Scientist: The target is a DUF3168 domain-containing protein from Chloroflexota.
Target sequence: MGLRDAIVTILQTDTALMALLTGGVHAATEISRQNTPGAFDANSEIKPCALVRVGSDVQTGPYATSARTAIEVYFYQRDGYDTIEAAMARTLALLNRVKVADHVWDVQWSDDINEQGDEALQCSLGMSRYYATRMK
Starting binder sequence: SNIKDKVARMVPRKGGKYSLIVRLNDIKGASEKDINEAKQEIADIVKLVLKKYPGVVSSIEKYGDEVIVNLDPKADPKEVDKFIKRLMSILKQ

Folding the sequences together gives this model.
Amino acid sequence: MGLRDAIVTILQTDTALMALLTGGVHAATEISRQNTPGAFDANSEIKPCALVRVGSDVQTGPYATSARTAIEVYFYQRDGYDTIEAAMARTLALLNRVKVADHVWDVQWSDDINEQGDEALQCSLGMSRYYATRMK
Amino acid sequence: SNIKDKVARMVPRKGGKYSLIVRLNDIKGASEKDINEAKQEIADIVKLVLKKYPGVVSSIEKYGDEVIVNLDPKADPKEVDKFIKRLMSILKQ
């Protein structure tokens, strides 16, 4: 199981988080009515949801045995930030200082970007960034 | 020691230096004695592996649930990679 799928699984199996994110947690390239129809309600309005993106591995300095990867979790809600903030806090509790997958990703929270907007979806947006480190 | 589950990461330091950090995973309910014994076991293994790879480590520190292996920036990166590979192989068991 790859890092992105492992992160998505951790988030999707948490009942407290999924009660907040009624539009689900997704691994698609974007939140859209075509790619992630479950992120939208019967009126085609966005539900609280998240998107997990994982960057490319980056070697840590001159050492071939070490890789680091950014994990970005984007949070969406129609209006306001209360659900986004609660979901970001729950996600922190689930992912920070957690060993992920057999090849031993150590996941550490880095920072949040709060109170943003998504112009295409016309909704509220937040993002939490984590770094995953593994030894090859 | 009773604490077997570990995870490692490489961390950049000031001056172009790096540390290998070995964290004890899932220590909920573990005593301070058990944590300290597990960290000492890791440090002892690092010292043992160092016998085959002299000069790759500057120092070893213990902090919280972590053992911090400070890598020598003057060491050949290929030798450091061999040391790390050997060390992680032993720690997985």
Nothing here is measured in a lab: the structures are modelled, and each edit's effect is judged by how a structure prediction model scores the interface. The first design combines D65L and I84V. What do the old residues touch, and what happens?

Colleague: Asp65, in a binder loop, forms a salt bridge with the target's Arg97. Ile84, on helix 2, only grazes Thr65 and Met135. The pair is predicted to weaken binding by a large margin, so the starting design remains the baseline. The model no longer settles on a pose it trusts, so there are no new contacts to read. A likely factor is that leucine has no charge to offer Arg97, though the edits aren't separated.

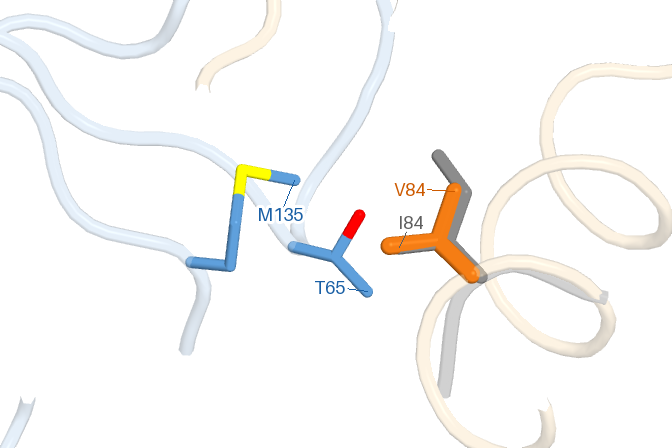
Close-up of I84V laid onto the earlier design's pose, with the old side chain gray, the new one orange and the target's Thr65 and Met135 blue. Dashes in these pictures mark polar contacts in a single prediction; the text goes by what most predictions agree on, which may be fewer bonds.

Scientist: Against that same baseline, take A8S with D65S. Ala8 is on strand 1, lightly touching the target's Asp106, Thr133 and Met135, and Asp65 still pairs with Arg97.

Colleague: This design ranks far worse, and the baseline stays put. Again the predicted pose can't be relied on. Serine is polar but uncharged, so it can't replace the salt bridge to Arg97. That fits both edits tried at position 65, although A8S may contribute here.

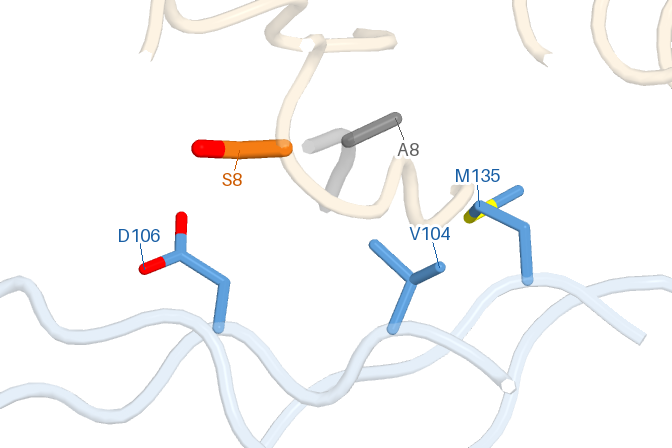
Close-up of A8S laid onto the earlier design's pose, with the target's Val104, Asp106 and Met135.

Scientist: Next, D26N and I84T. Asp26 is in a loop with no lasting target contact, and Ile84 has only its light touch on Thr65 and Met135.

Colleague: The pair is expected to help, and it becomes the new baseline. Thr84 now rests against the target's Thr65, while Asn26 still touches nothing consistently. A smaller, more polar side chain may suit Thr65 better than isoleucine does, but D26N could also matter.

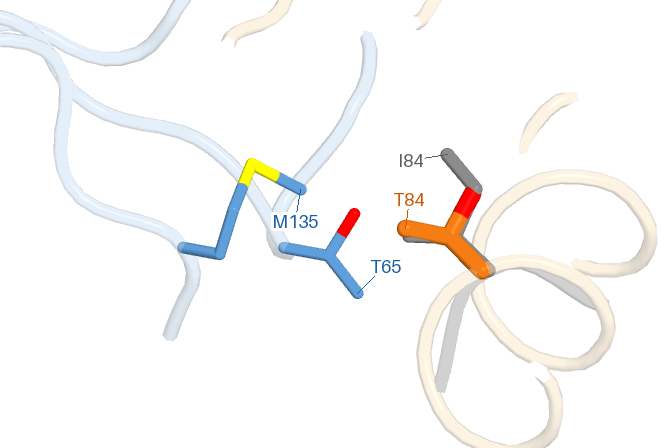
Close-up of I84T, with the target's Thr65 and Met135.

Scientist: On the updated baseline, consider R9N, N25Y and L48K. What are the old residues doing?

Colleague: Arg9, on strand 1, has a salt bridge with Asp106 and lies against Gln108 and Thr133, but its positive charge is also close to Arg97. Asn25, in a loop, sits against Lys99. Leu48, on helix 1, is away from the target.

The three together are predicted to strengthen binding, and they are carried forward. The pose shifts. Asn9 hydrogen-bonds to Lys99 and to the backbone of Val104 and Thr133, and Tyr25 lies against His103. Met10 gains a backbone hydrogen bond to Thr133, while Asp5 loses its salt bridge with Lys99. Asparagine may fit because it is polar without adding positive charge near Arg97, but the credit is shared.

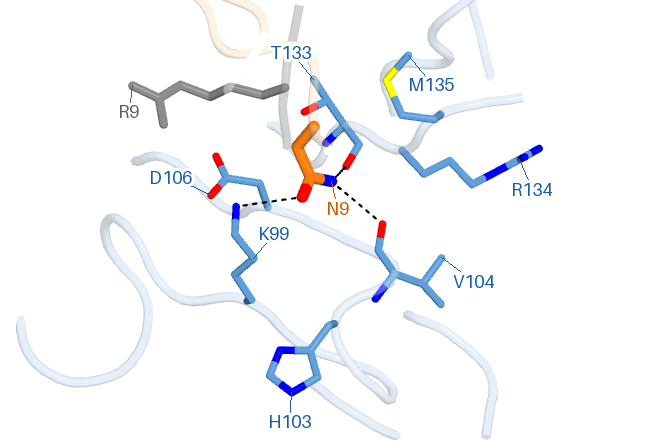
Close-up of R9N, with target residues including Lys99, Val104, Asp106 and Thr133.

Scientist: Now L20I with D81N. Leu20, on strand 2, rests on the target's Met135. Asp81, on helix 2, contacts Tyr63, Ala64 and Thr65, with hydrogen bonds to Thr65 and to the backbone of Ala64 and Thr65.

Colleague: That design ranks far worse, so the baseline is unchanged. No dependable pose comes out. Asparagine is still polar but lacks aspartate's negative charge, which may weaken those hydrogen bonds. L20I could equally be responsible.

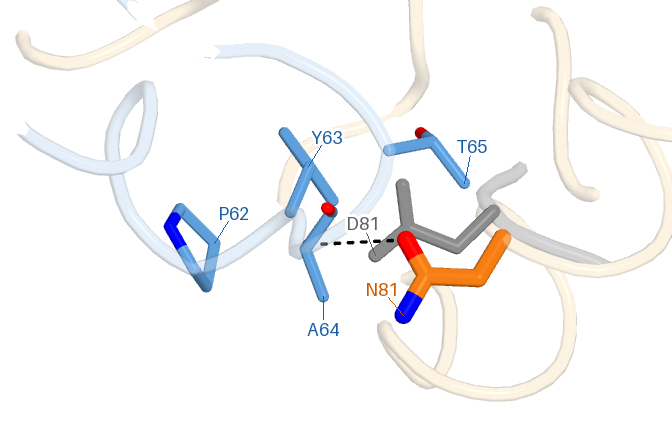
Close-up of D81N, with the target's Pro62, Tyr63, Ala64 and Thr65.

Scientist: What about V7T, I27L and G64K? Val7 is on strand 1 against His103, while Ile27 and Gly64 are loop residues with no steady contact.

Colleague: Together they are expected to hurt badly, and the baseline holds. Thr7 leans on Lys99 instead of His103. Asn9 loses its hydrogen bonds to Lys99 and to the Val104 backbone, and Met10 loses its backbone bond to Thr133. Those losses fit the drop, but they don't show which edit causes it.

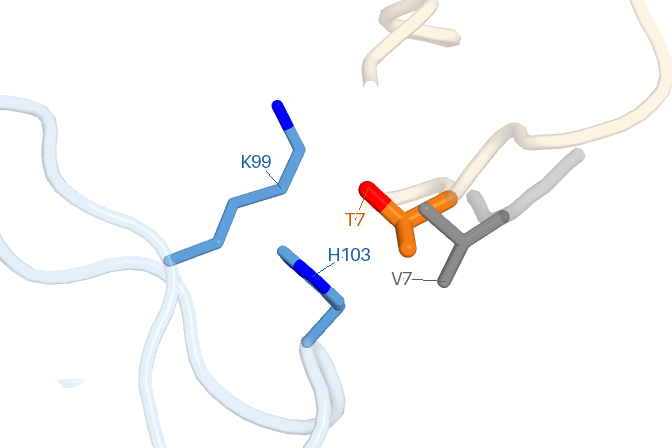
Close-up of V7T in the design with I27L and G64K, with the target's Lys99 and His103.

Scientist: V7T again, this time with K62L and S89P. Val7 is still against His103. Lys62 is on strand 3 and Ser89 on helix 2, neither in steady contact with the target.

Colleague: This combination ranks better and becomes the baseline. Thr7 keeps the contact with His103, and Met10 now also reaches Met135. So threonine at position 7 is tolerated, and the previous drop can't be put down to V7T alone. The contacts don't say which edit brings the gain.

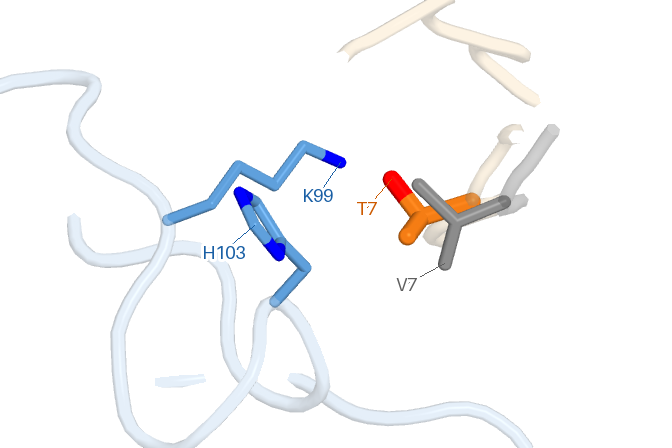
Close-up of V7T in the design with K62L and S89P, with the target's Lys99 and His103.

Scientist: With Thr7 in place, try D44N and G64K. Asp44 is on helix 1 and Gly64 in its loop, both clear of the target.

Colleague: Binding is predicted to weaken sharply, and the baseline stays. Neither new residue meets the target. Glu66 gains a salt bridge with Arg97, while Asn9 no longer rests on Lys99. These contacts don't explain so large a drop.

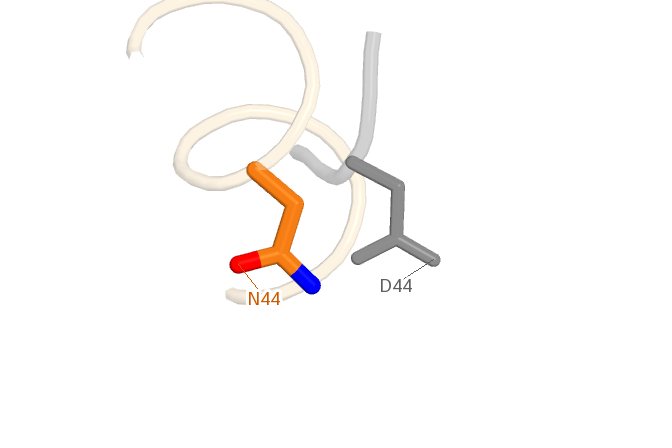
Close-up of D44N, with no target residue near enough to be drawn.

Scientist: The next design puts arginine back at position 9, N9R, alongside K74D. Asn9 bonds to Lys99 and to the backbone of Val104 and Thr133, and lies against Lys99 and Asp106. Lys74 is in a loop without target contact.

Colleague: It ranks far worse, so Asn9 stays in the baseline. Arg9 recovers the salt bridge with Asp106, but Asn9's hydrogen bonds are gone. So is Met10's backbone bond to Thr133. One salt bridge may not repay that lost network, though K74D also reverses a charge.

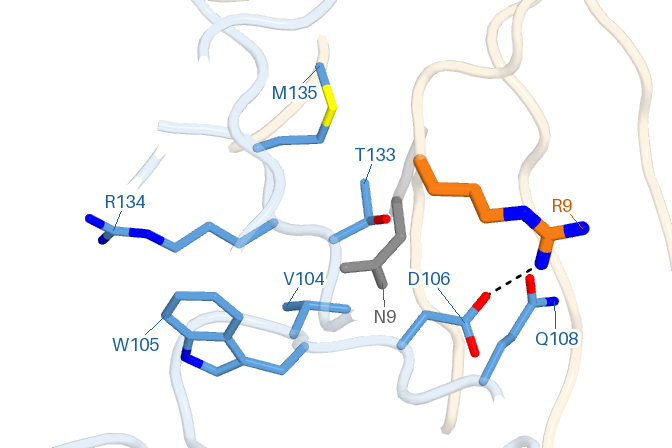
Close-up of N9R, with target residues including Val104, Asp106, Gln108 and Thr133.

Scientist: And lysine there, N9K, together with D81G? Asn9 has the same contacts as before, and Asp81 still holds Tyr63, Ala64 and Thr65.

Colleague: The pair is expected to hurt severely, and neither edit is kept. The model gives no trustworthy pose. Glycine has no side chain to make Asp81's hydrogen bonds, and lysine brings positive charge close to Lys99. Either could matter.

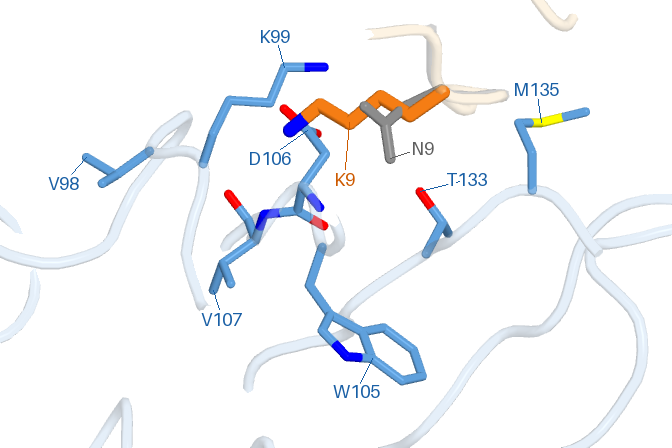
Close-up of N9K laid onto the earlier design's pose, with target residues including Lys99, Asp106 and Thr133.

Scientist: K39L and G64K come next. Lys39 is on helix 1, and neither it nor Gly64 touches the target steadily.

Colleague: The two are predicted to strengthen binding, and this design is the new baseline. Both new residues remain off the interface. Elsewhere, Pro12 gains a backbone hydrogen bond to Gln108, Arg23 bonds to the backbone of Arg97, and Glu66 pairs with Arg97. How such distant edits bring this about isn't clear. G64K also appears in two designs that rank far worse, so its effect seems to depend on its partners.

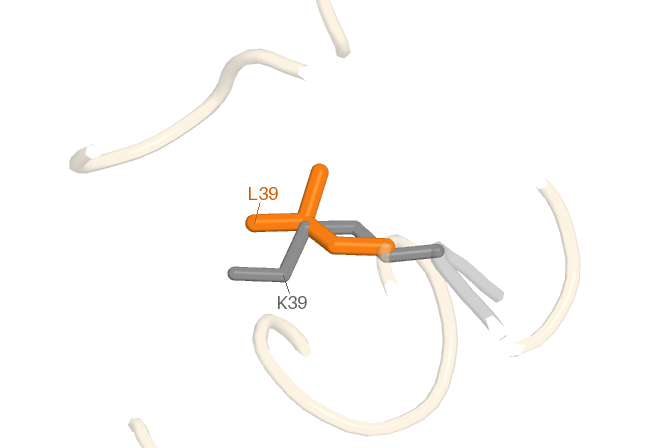
Close-up of K39L, with no target residue near enough to be drawn.

Scientist: From there, Y25E and E66K. Tyr25 lies against His103, and Glu66, on strand 4, has the salt bridge with Arg97.

Colleague: This design ranks worse, and the baseline remains. The binder takes up a different pose, in which Glu25 has no lasting contact and Lys66 hydrogen-bonds to Gln122. Lysine has the same charge as Arg97, so it can't replace glutamate's salt bridge, which may be part of the cause.

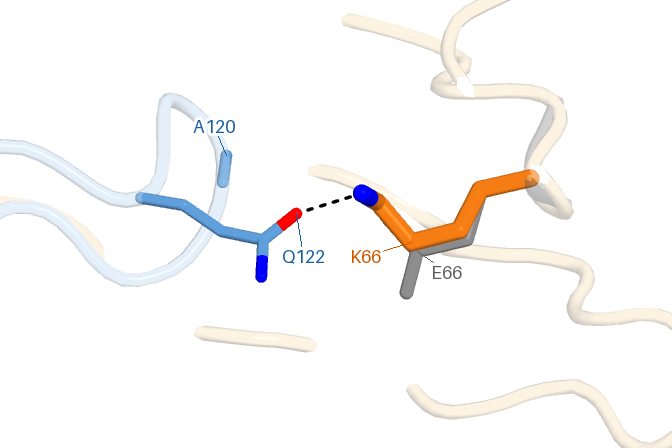
Close-up of E66K with the old binder laid onto the new pose, with the target's Ala120 and Gln122.

Scientist: A8K, R23Q and D72E are next. Ala8 brushes Lys99 and Met135. Arg23, on strand 2, bonds to the Arg97 backbone and lies along Lys99, despite the like charge of Arg97 nearby. Asp72 is a loop residue that grazes Tyr63.

Colleague: Binding is predicted to weaken greatly, and the baseline is kept. The pose is not reliable. One plausible problem is A8K, which adds a positive charge near Lys99, but three edits change at once.

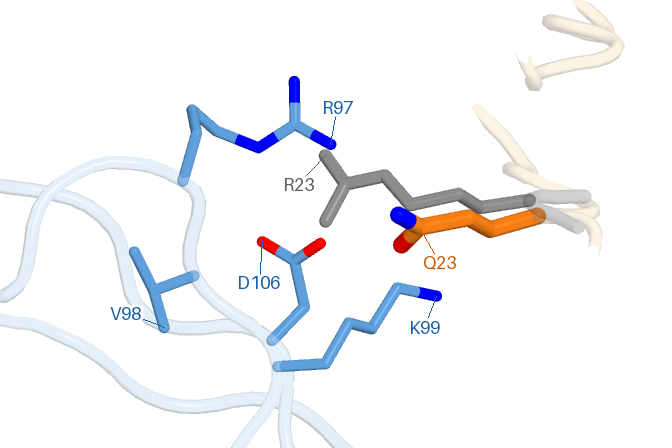
Close-up of R23Q laid onto the earlier design's pose, with the target's Arg97, Val98, Lys99 and Asp106.

Scientist: Then A8V, V11I and R23E. Ala8 and Arg23 are as just described, and Val11, on strand 1, rests on Arg97.

Colleague: The trio ranks worse, so the baseline doesn't move. Glu23 does form salt bridges with Arg97 and Lys99, but it also places negative charge near Asp106. Val8 reaches Met135, and Ile11 shifts to Asp106 and Gln108. Thr7 and Asn9 both lose their hydrogen bonds to Lys99, which may offset the new salt bridges.

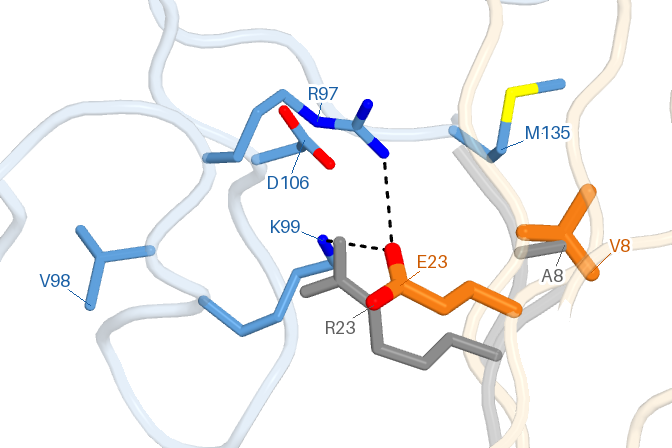
Close-up of R23E and A8V, with the target's Arg97, Val98, Lys99, Asp106 and Met135.

Scientist: What if the same two positions become bulky and greasy, A8W with R23V? The old contacts are unchanged.

Colleague: That is expected to hurt by a wide margin, and the baseline stands. No pose can be trusted. Valine can't make Arg23's hydrogen bond, and tryptophan is far larger than alanine, so either may be at fault.

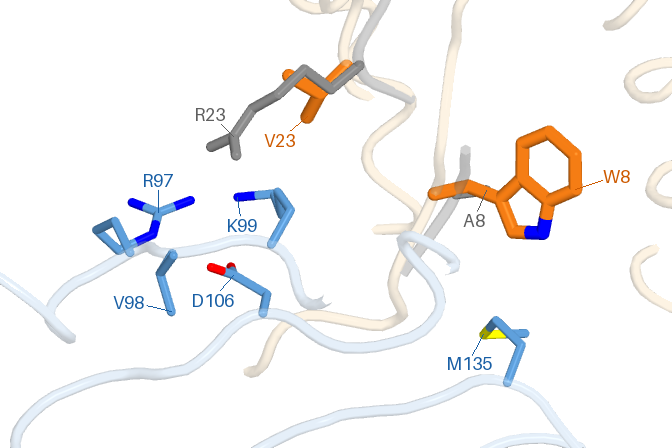
Close-up of R23V and A8W, with the target's Arg97, Val98, Lys99, Asp106 and Met135.

Scientist: Now M10R and V11L. Met10, on strand 1, lies against Thr60, Tyr63 and Ser66, with a backbone hydrogen bond to Thr133. Val11 is on Arg97.

Colleague: The design ranks far worse, and the baseline is retained. The prediction offers no firm pose. Putting a charge where methionine meets Tyr63 is a likely cost, though V11L isn't ruled out.

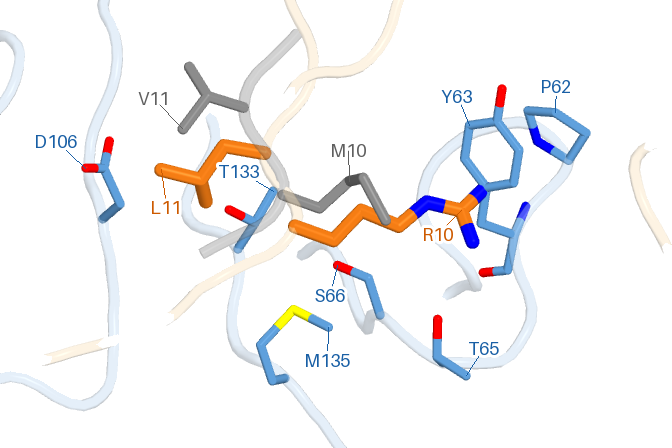
Close-up of M10R and V11L laid onto the earlier design's pose, with target residues including Tyr63, Ser66, Asp106 and Thr133.

Scientist: M10Y with D72N keeps position 10 uncharged. Met10 has the contacts just listed, and Asp72 only grazes Tyr63.

Colleague: Even so, a large loss of binding is predicted, and the baseline is unchanged. Tyr10 lies against Tyr63, Ser66 and Met135, bonds to Thr65 and keeps the backbone bond to Thr133. But Asn9 no longer rests on Lys99, and Leu20 leaves Met135. Tyrosine's bulk may disturb its neighbours.

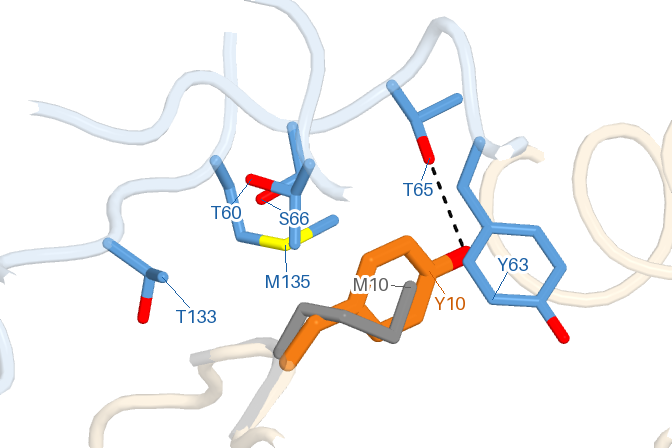
Close-up of M10Y, with target residues including Tyr63, Thr65, Ser66 and Met135.

Scientist: Which design is best overall, and what does this target want from a binder?

Colleague: The best is the one completed by K39L and G64K, predicted to bind far better than the start.
Final binder sequence: SNIKDKTANMVPRKGGKYSLIVRLYNIKGASEKDINEALQEIADIVKKVLKKYPGVVSSIELYKDEVIVNLDPKADPKEVDKFTKRLMPILKQ

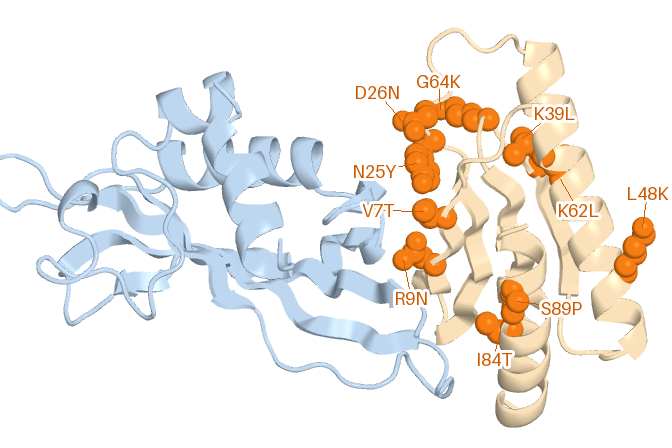
The whole final complex, target pale blue and binder pale orange, with side chains that differ from the start as orange spheres.

The predictions favor a polar, uncharged residue at position 9: asparagine bonds to Lys99 and to the Val104 and Thr133 backbone, while arginine and lysine both rank far worse, each alongside another edit. Near Tyr63, they favor keeping Met10 with Tyr18, Leu71, Pro77 and Val80; both replacements for Met10 do badly. Asp81 should stay acidic beside Ala64 and Thr65, and Thr84 suits Thr65.

Around Arg97, Glu66 supplies the useful negative charge in the final design. Asp65 does so at the start, and both designs that replace it fall far behind. Arg23 is best left alone, as is the small Ala8, but those two change together in three losing designs, so their effects can't be separated. Tyr25 and Thr7 suit His103.

The things to avoid are extra positive charge near Lys99 or Arg97, bulk at positions 8 and 10, and the assumption that residues off the interface are neutral: G64K sits in both better and far worse designs.